Client: What is the target, and where does the binder sit?

Consultant: It is a plastocyanin-like domain-containing protein from Actinomycetes. The site spans several strands and neighbouring loops.

Client: The target sequence: MFGAVVIDPPGLPEVDHEYLLVQNETYLGPAGDSDGPADAAVAPENVATGVPSLTMFNGHATQYMHAPLAAQVGDRVRIWVLAAGPSKGVSFHVVGGQFDTVYKEGVYLLRPGETGGGGAQVLDLASAQGGFVELEFSEPGTYPFVNHSLAEAERGAKGLIRVSP

The starting 67-residue minibinder: SNIEMQIAALERIMKVAKKQPFSKEELEVIARYLLYRARKLKKQGSPEAERLYKEMKEFIEYIKKKH

Computed backbone of the complex, before any changes:
């Protein structure tokens, strides 16, 4: 009887749910008023202020408040995050969750079995950077995700994950 | 290797992006990120990185044709 050496295939492991979130910003006039009217025009010159009017995941500030990402208890969830800018990074956090895997710019910062055990609260990305987090949920519920730079969450960088049994 | 993992990760982002209902503008942002990362890896001289770079350029053409 032969024992066979099984070499893990190169590549990214499969997960049960995999999502991509792209944070981007919209600048409306006038400068310094983050609560500009609903019909205010895009004002690209206000990019220089570094104070966006809206900060969004996937181009809509309320999309994931109204249409949550889905998961199930015990499933492995991977969330890719890209900080598209132009100015702000992302401190990506899931409220009530903890990441056991963090991958940033080509490097695992946290990975079960390789970097030791533990958990991370945040994937921190500068503008133009990307990465992913992985977690599992042990309880059903609705879990907010946010840019933990909370001014940006207030501007719309937030959403929900609905975890069913 | 680390380079092989980075290539696989970039290919996975592209596959996920194609399955989600992104607008043309959002896909262009994603493609720009992928191309920049692929170009960095290409400079390291890996044949797999060269193949990835060509694949990312094809993704840009896919976005143009679809929209």
């Amino acid at each position: 009887m032969f024992g066979a050496v099984v070499i893990d295939p190169p590549g990214l492991p499969e997960v049960d749910h995999e999502y991509l979130l792209v944070q981007n910003e919209t600048y409306l006039g006038p400068a310094g008023d983050s609560d500009g009217p609903a019909d205010a025009a895009v004002a690209p010159e206000n990019v220089a202020t570094g104070v966006p009017s809206l900060t969004m995941f996937n181009g809509h500030a309320t999309q994931y408040m109204h249409a949550p990402l889905a998961a199930q208890v015990g499933d492995r969830v991977r969330i890719w995050v890209l900080a598209a800018g132009p100015s702000k990074g992302v401190s990506f956090h899931v409220v009530g969750g903890q990441f056991d895997t963090v991958y940033k710019e080509g490097v695992y910062l946290l990975r079960p079995g390789e970097t030791g055990g533990g958990g991370a609260q945040v994937l921190d990305l500068a503008s133009a950077q990307g990465g992913f987090v992985e977690l599992e949920f042990s309880e059903p519920g609705t879990y907010p995700f946010v840019n933990h730079s909370l001014a940006e969450a207030e501007r719309g960088a937030k959403g929900l994950i609905r975890v069913s049994p | 290797s680390n380079i092989e993992m980075q290539i696989a990760a970039l290919e996975r982002i592209m596959k996920v992006a194609k399955k989600q209902p992104f607008s043309k503008e959002e896909l262009e942002v994603i493609a720009r990120y992928l191309l920049y990362r692929a170009r960095k890896l290409k400079k390291q001289g890996s044949p797999e990185a060269e193949r990835l770079y060509k694949e990312m350029k094809e993704f840009i053409e896919y976005i143009k044709k679809k929209h």

Consultant: Binder helices 1 and 2 and their connecting loop cover target L20, V22, W80 and L82, flanked by acidic E14, E18 and E105. All structures and binding effects here come from computation, not measurement.

Client: Take E to K at position 4, M to L at 5, I to E at 13 and R to F at 37. How would that fare?

Consultant: Binder E4 has no steady contact, M5 touches target G11, L12 and Y108, I13 meets target W80, and R37 pairs with target E105. Predicted binding is far worse, with no reliable pose. Putting charge against W80 and removing a salt bridge may both hurt.

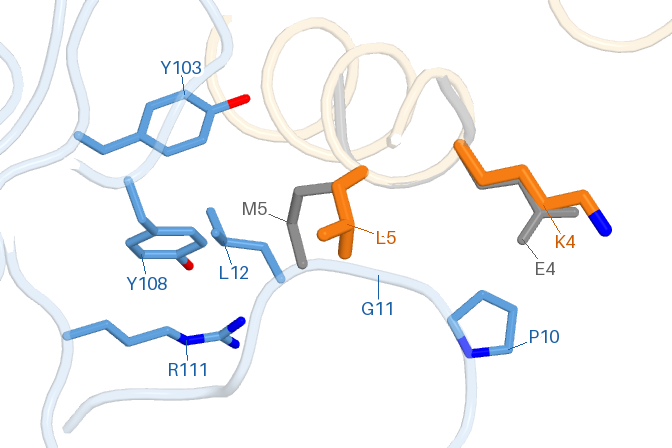
M to L at 5 and E to K at 4, overlaid on the starting pose near target L12 and Y108, with old side chains gray, new ones orange and target residues blue. The close-ups each come from a single predicted structure, whose polar contacts are dashed; some don't hold up in repeat predictions, and the text doesn't count them.

Client: Do Q to E at 6 and R to K at 12 tighten or loosen the complex?

Consultant: Binder Q6 touches target G106; R12 bridges target E14 and E18 and hydrogen-bonds to the L12 backbone. The modelled complex loosens. E6 makes little contact, and K12 keeps the E18 bridge but loses the other bonds, perhaps lacking arginine's broad charged tip.

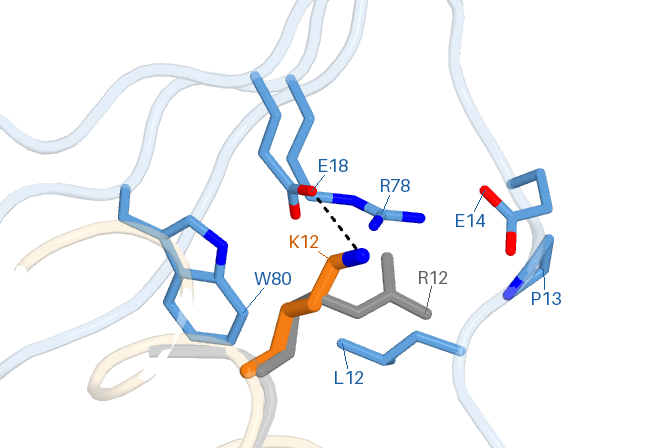
R to K at 12, near target E14 and E18.

Client: Does binding improve with M to V at 5, V to M at 16, Q to V at 20 and R to N at 37?

Consultant: Besides the contacts of binder M5 and R37, V16 covers target E18 through L20, and Q20 hydrogen-bonds to that L20's backbone. No, predicted binding falls sharply. V5 shifts toward target Y103 and M16 adds target W80, but V20 and N37 lose contact, which may outweigh that.

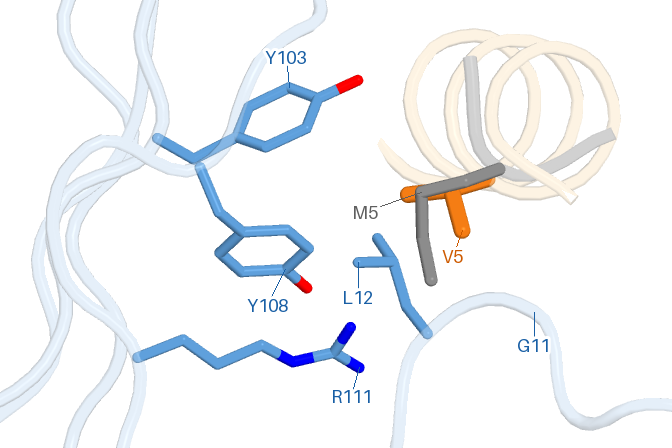
M to V at 5, near target Y103 and Y108.

Client: Rate Q to N at 20 with F to L at 22.

Consultant: Both loop residues touch target L20, and binder F22 also reaches target V22 and N58. Strongly negative for predicted affinity. N20 only grazes the target, and L22 retains just N58, probably leaving the hydrophobic patch underfilled.

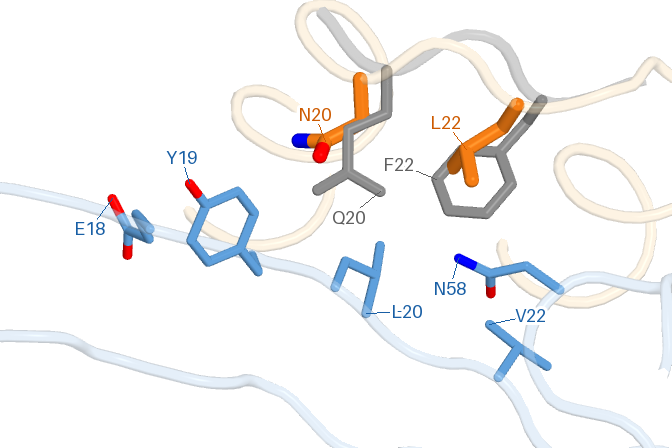
Q to N at 20 and F to L at 22, near target L20 and V22.

Client: How would A to F at 8, V to G at 16, A to V at 17 and F to G at 22 fare?

Consultant: Binder A8 touches target G11, while V16, F22 and, faintly, A17 meet target L20. Likely far worse, and no dependable pose emerges. The glycines plausibly remove packing and destabilize the fold.

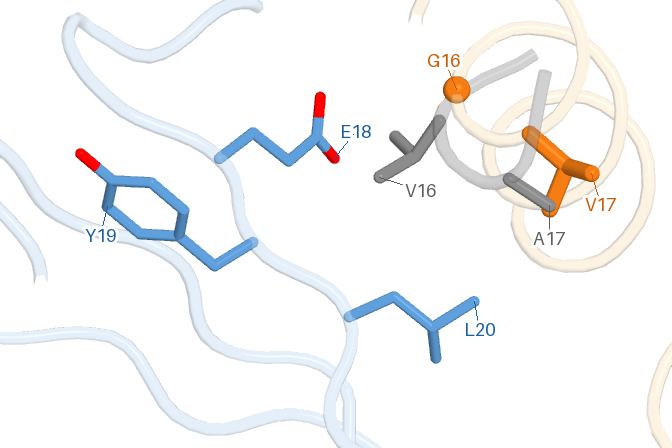
V to G at 16 and A to V at 17, overlaid on the lead's pose near target L20.

Client: Tighter or looser with M to K at 5 and V to P at 16?

Consultant: Both binder residues pack from helix 1, around target L12 and L20 respectively. Much looser in the model, without a convincing pose. Proline may disrupt the helix, and lysine puts charge into a nonpolar contact.

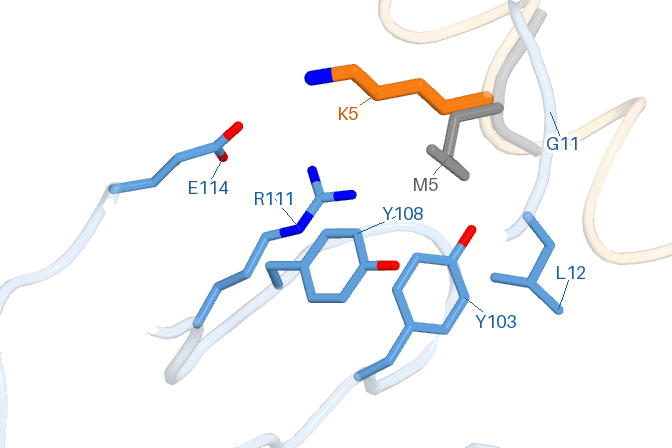
M to K at 5, overlaid on the lead's pose near target L12 and Y108.

Client: Any improvement from E to D at 4, Q to R at 6, A to S at 8 and V to R at 16?

Consultant: Binder E4 is free; Q6, A8 and V16 touch target G106, G11 and E18 through L20, respectively. No, predicted binding drops steeply and the placement is uncertain. Arginine may crowd position 16, though nothing isolates it.

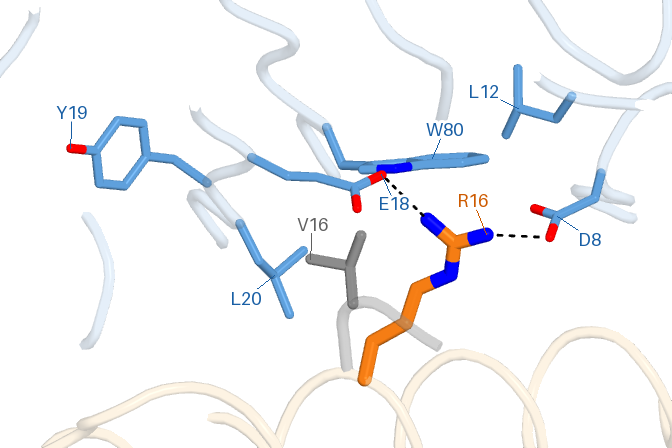
V to R at 16, near target E18 and L20.

Client: Rate N to R at 2, A to V at 8, E to T at 26 and Y to F at 33.

Consultant: Binder N2 grazes target G106, A8 meets G11, and E26 meets N58 and G59. Binder Y33 rests on target L82 and hydrogen-bonds to E105. Positive for affinity, most likely, so this becomes the current lead. R2 reaches target V107, V8 adds L12, and T26 keeps N58. F33 gives up the hydrogen bond but gains target A128, while binder I13 gains target L20 and L82. Broader nonpolar packing may explain it, with the credit shared.

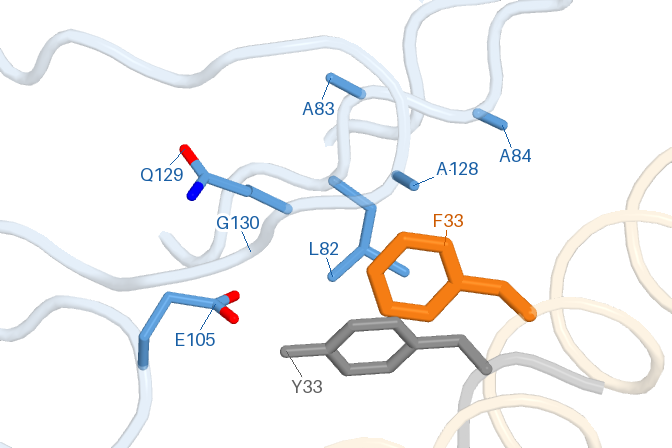
Y to F at 33, near target L82, E105 and A128.

Client: How would A to E at 17 and F to M at 33 compare?

Consultant: Binder A17 grazes target L20; F33 lies against target L82, A128 and Q129. Likely far worse, with no trustworthy pose. Methionine lacks the flat ring, and glutamate may sit poorly beside leucine.

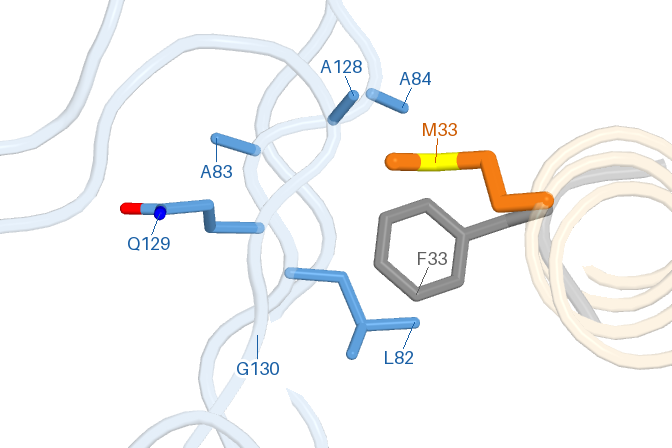
F to M at 33, overlaid on the lead's pose near target L82 and A128.

Client: Do V to I at 29 and R to K at 37 tighten or loosen it?

Consultant: Binder V29 skims target V22, N24 and A84; R37 bonds to target E105 and the A128 backbone. The modelled complex tightens, making this the current lead. K37 keeps both interactions, and I29 settles against target N24, perhaps helped by its extra carbon.

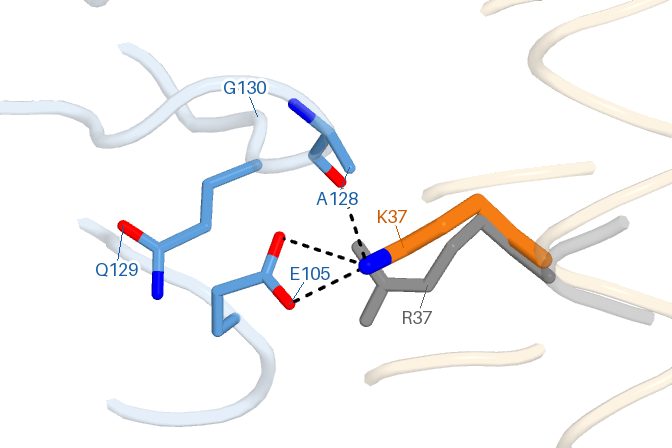
R to K at 37, near target E105 and A128.

Client: Is binding improved by E to L at 28, Y to R at 36, K to R at 40 and M to V at 56?

Consultant: Only binder Y36 even brushes the target, at A128. No, predicted binding is on a par, so the lead stays. No replacement makes steady contact, probably because these positions lie outside the interface.

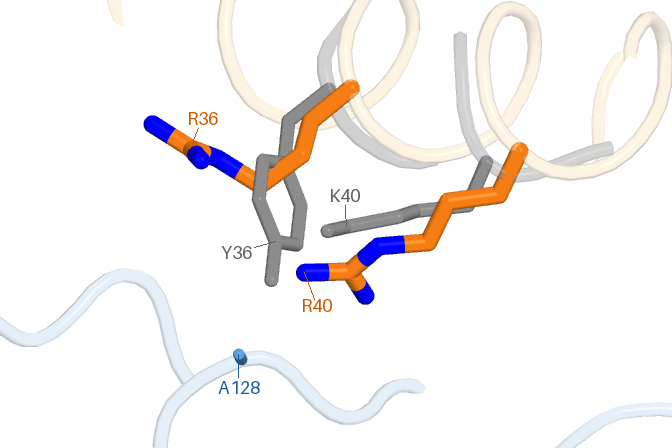
Y to R at 36 and K to R at 40, with target A128.

Client: Rate Q to K at 6 with Q to T at 20.

Consultant: Binder Q6 touches target E105 and G106; Q20 bonds to the target L20 backbone. Null for affinity, most likely, and neither is kept. K6 holds the same contacts while T20 loses contact, suggesting that hydrogen bond is dispensable.

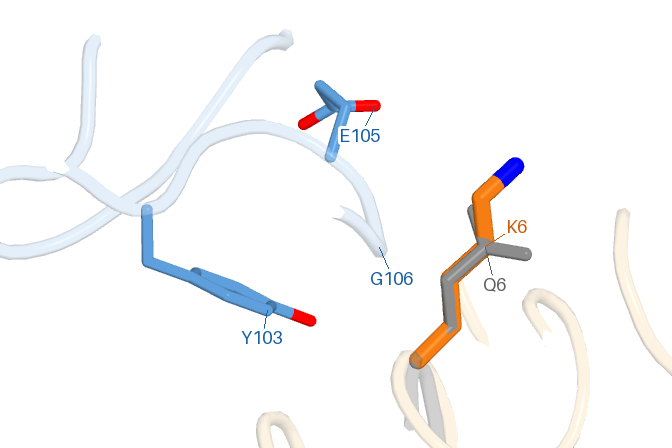
Q to K at 6, near target E105 and G106.

Client: How would R to I at 2, R to T at 12, A to G at 17 and Q to H at 20 fare?

Consultant: Binder R2 bonds to the target E105 backbone, R12 bridges target E14 and E18, and A17 and Q20 border target L20. Likely far worse, with no credible pose. Losing R12's salt bridges is one plausible cause.

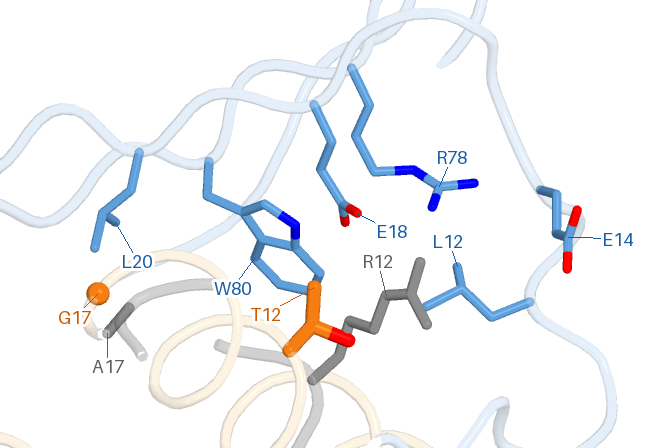
R to T at 12 and A to G at 17, near target E14, E18 and L20.

Client: Tighter or looser with Q to M at 6 and E to L at 28?

Consultant: Binder Q6 meets target E105 and G106; E28 is free. Neither; modelled binding is about unchanged and the lead stands. M6 keeps those contacts and L28 makes none, suggesting position 6 needs no amide.

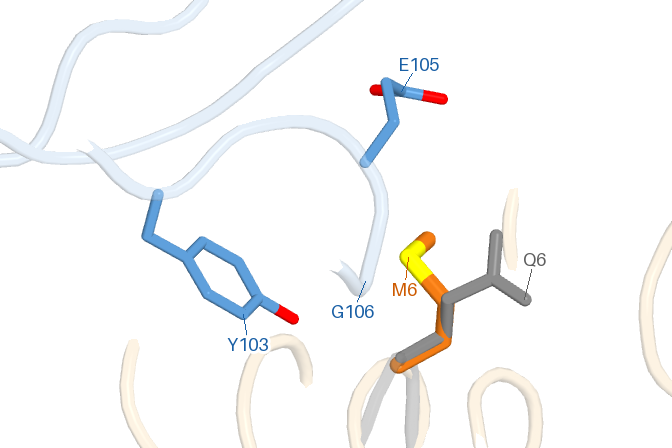
Q to M at 6, near target E105 and G106.

Client: Does R to I at 2 with F to Y at 33 improve binding?

Consultant: Binder R2 contacts target E105 through V107; F33 covers target L82 through A84, A128 and Q129. No, predicted binding declines. I2 keeps only V107. Y33 hydrogen-bonds to target E105 and G130 but leaves the alanines, so added polar bonds apparently fail to repay the combined losses.

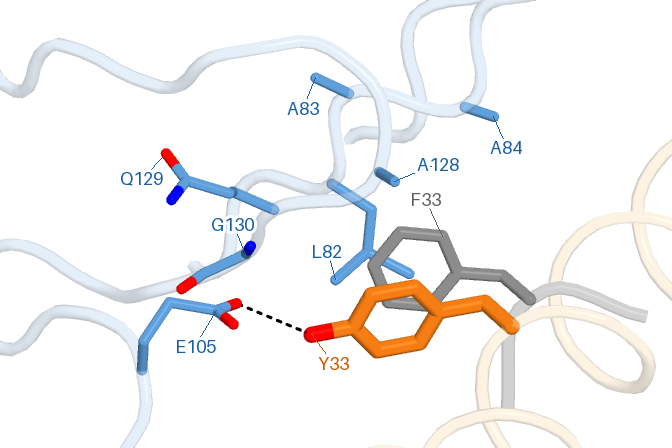
F to Y at 33, near target A84, E105 and G130.

Client: Rate R to Y at 12, V to I at 16, Q to I at 20 and I to Y at 29.

Consultant: Binder R12 and V16 meet target E18, Q20 meets target L20, and I29 meets target N24. Strongly negative in the prediction. The binder adopts another pose, with Y12 and I16 at target N58, I20 at target N24 and Y29 at target L82. Lost charge pairing and added bulk may displace it.

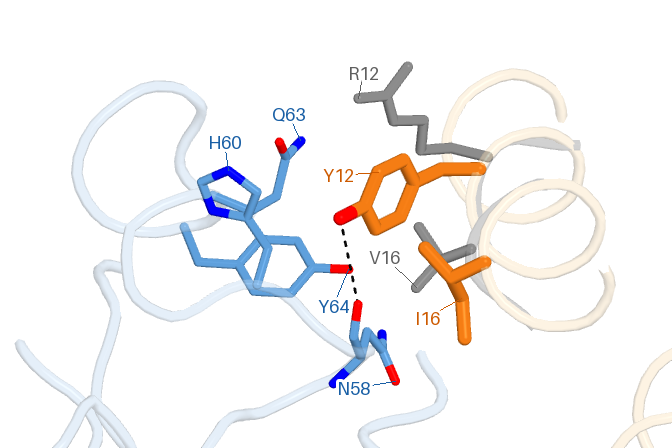
R to Y at 12 and V to I at 16, with the old binder overlaid on the new pose near target N58 and Q63.

Client: Which design is best overall?

Consultant: The lead carrying R2, V8, T26, I29, F33 and K37, predicted to bind far better than the start, with a confidently modelled interface.

Its sequence: SRIEMQIVALERIMKVAKKQPFSKETLEIIARFLLYKARKLKKQGSPEAERLYKEMKEFIEYIKKKH

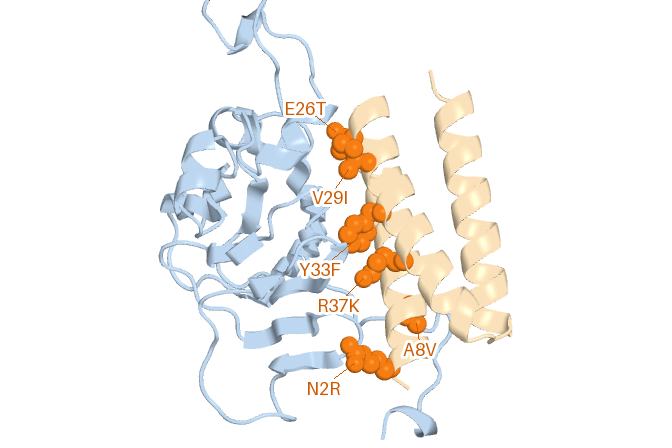
The final complex, target pale blue and binder pale orange, with changed side chains as orange spheres.

Client: What does this target want from a binder?

Consultant: The predictions favor a nonpolar centre: binder A9, I13, F22 and I30 over target W80, L20 and V22, with F33 on target L82 and the nearby alanines. Around it, they favor binder R12 facing target E14 and E18, R2 and K37 at target E105, I29 at target N24, and retaining M5 and compact V16. Binder positions 6, 20, 28, 36, 40 and 56 tolerate some change. They disfavor charge in the nonpolar centre, glycine or proline in helix 1, and shrinking F22, though these replacements all appear only in combinations.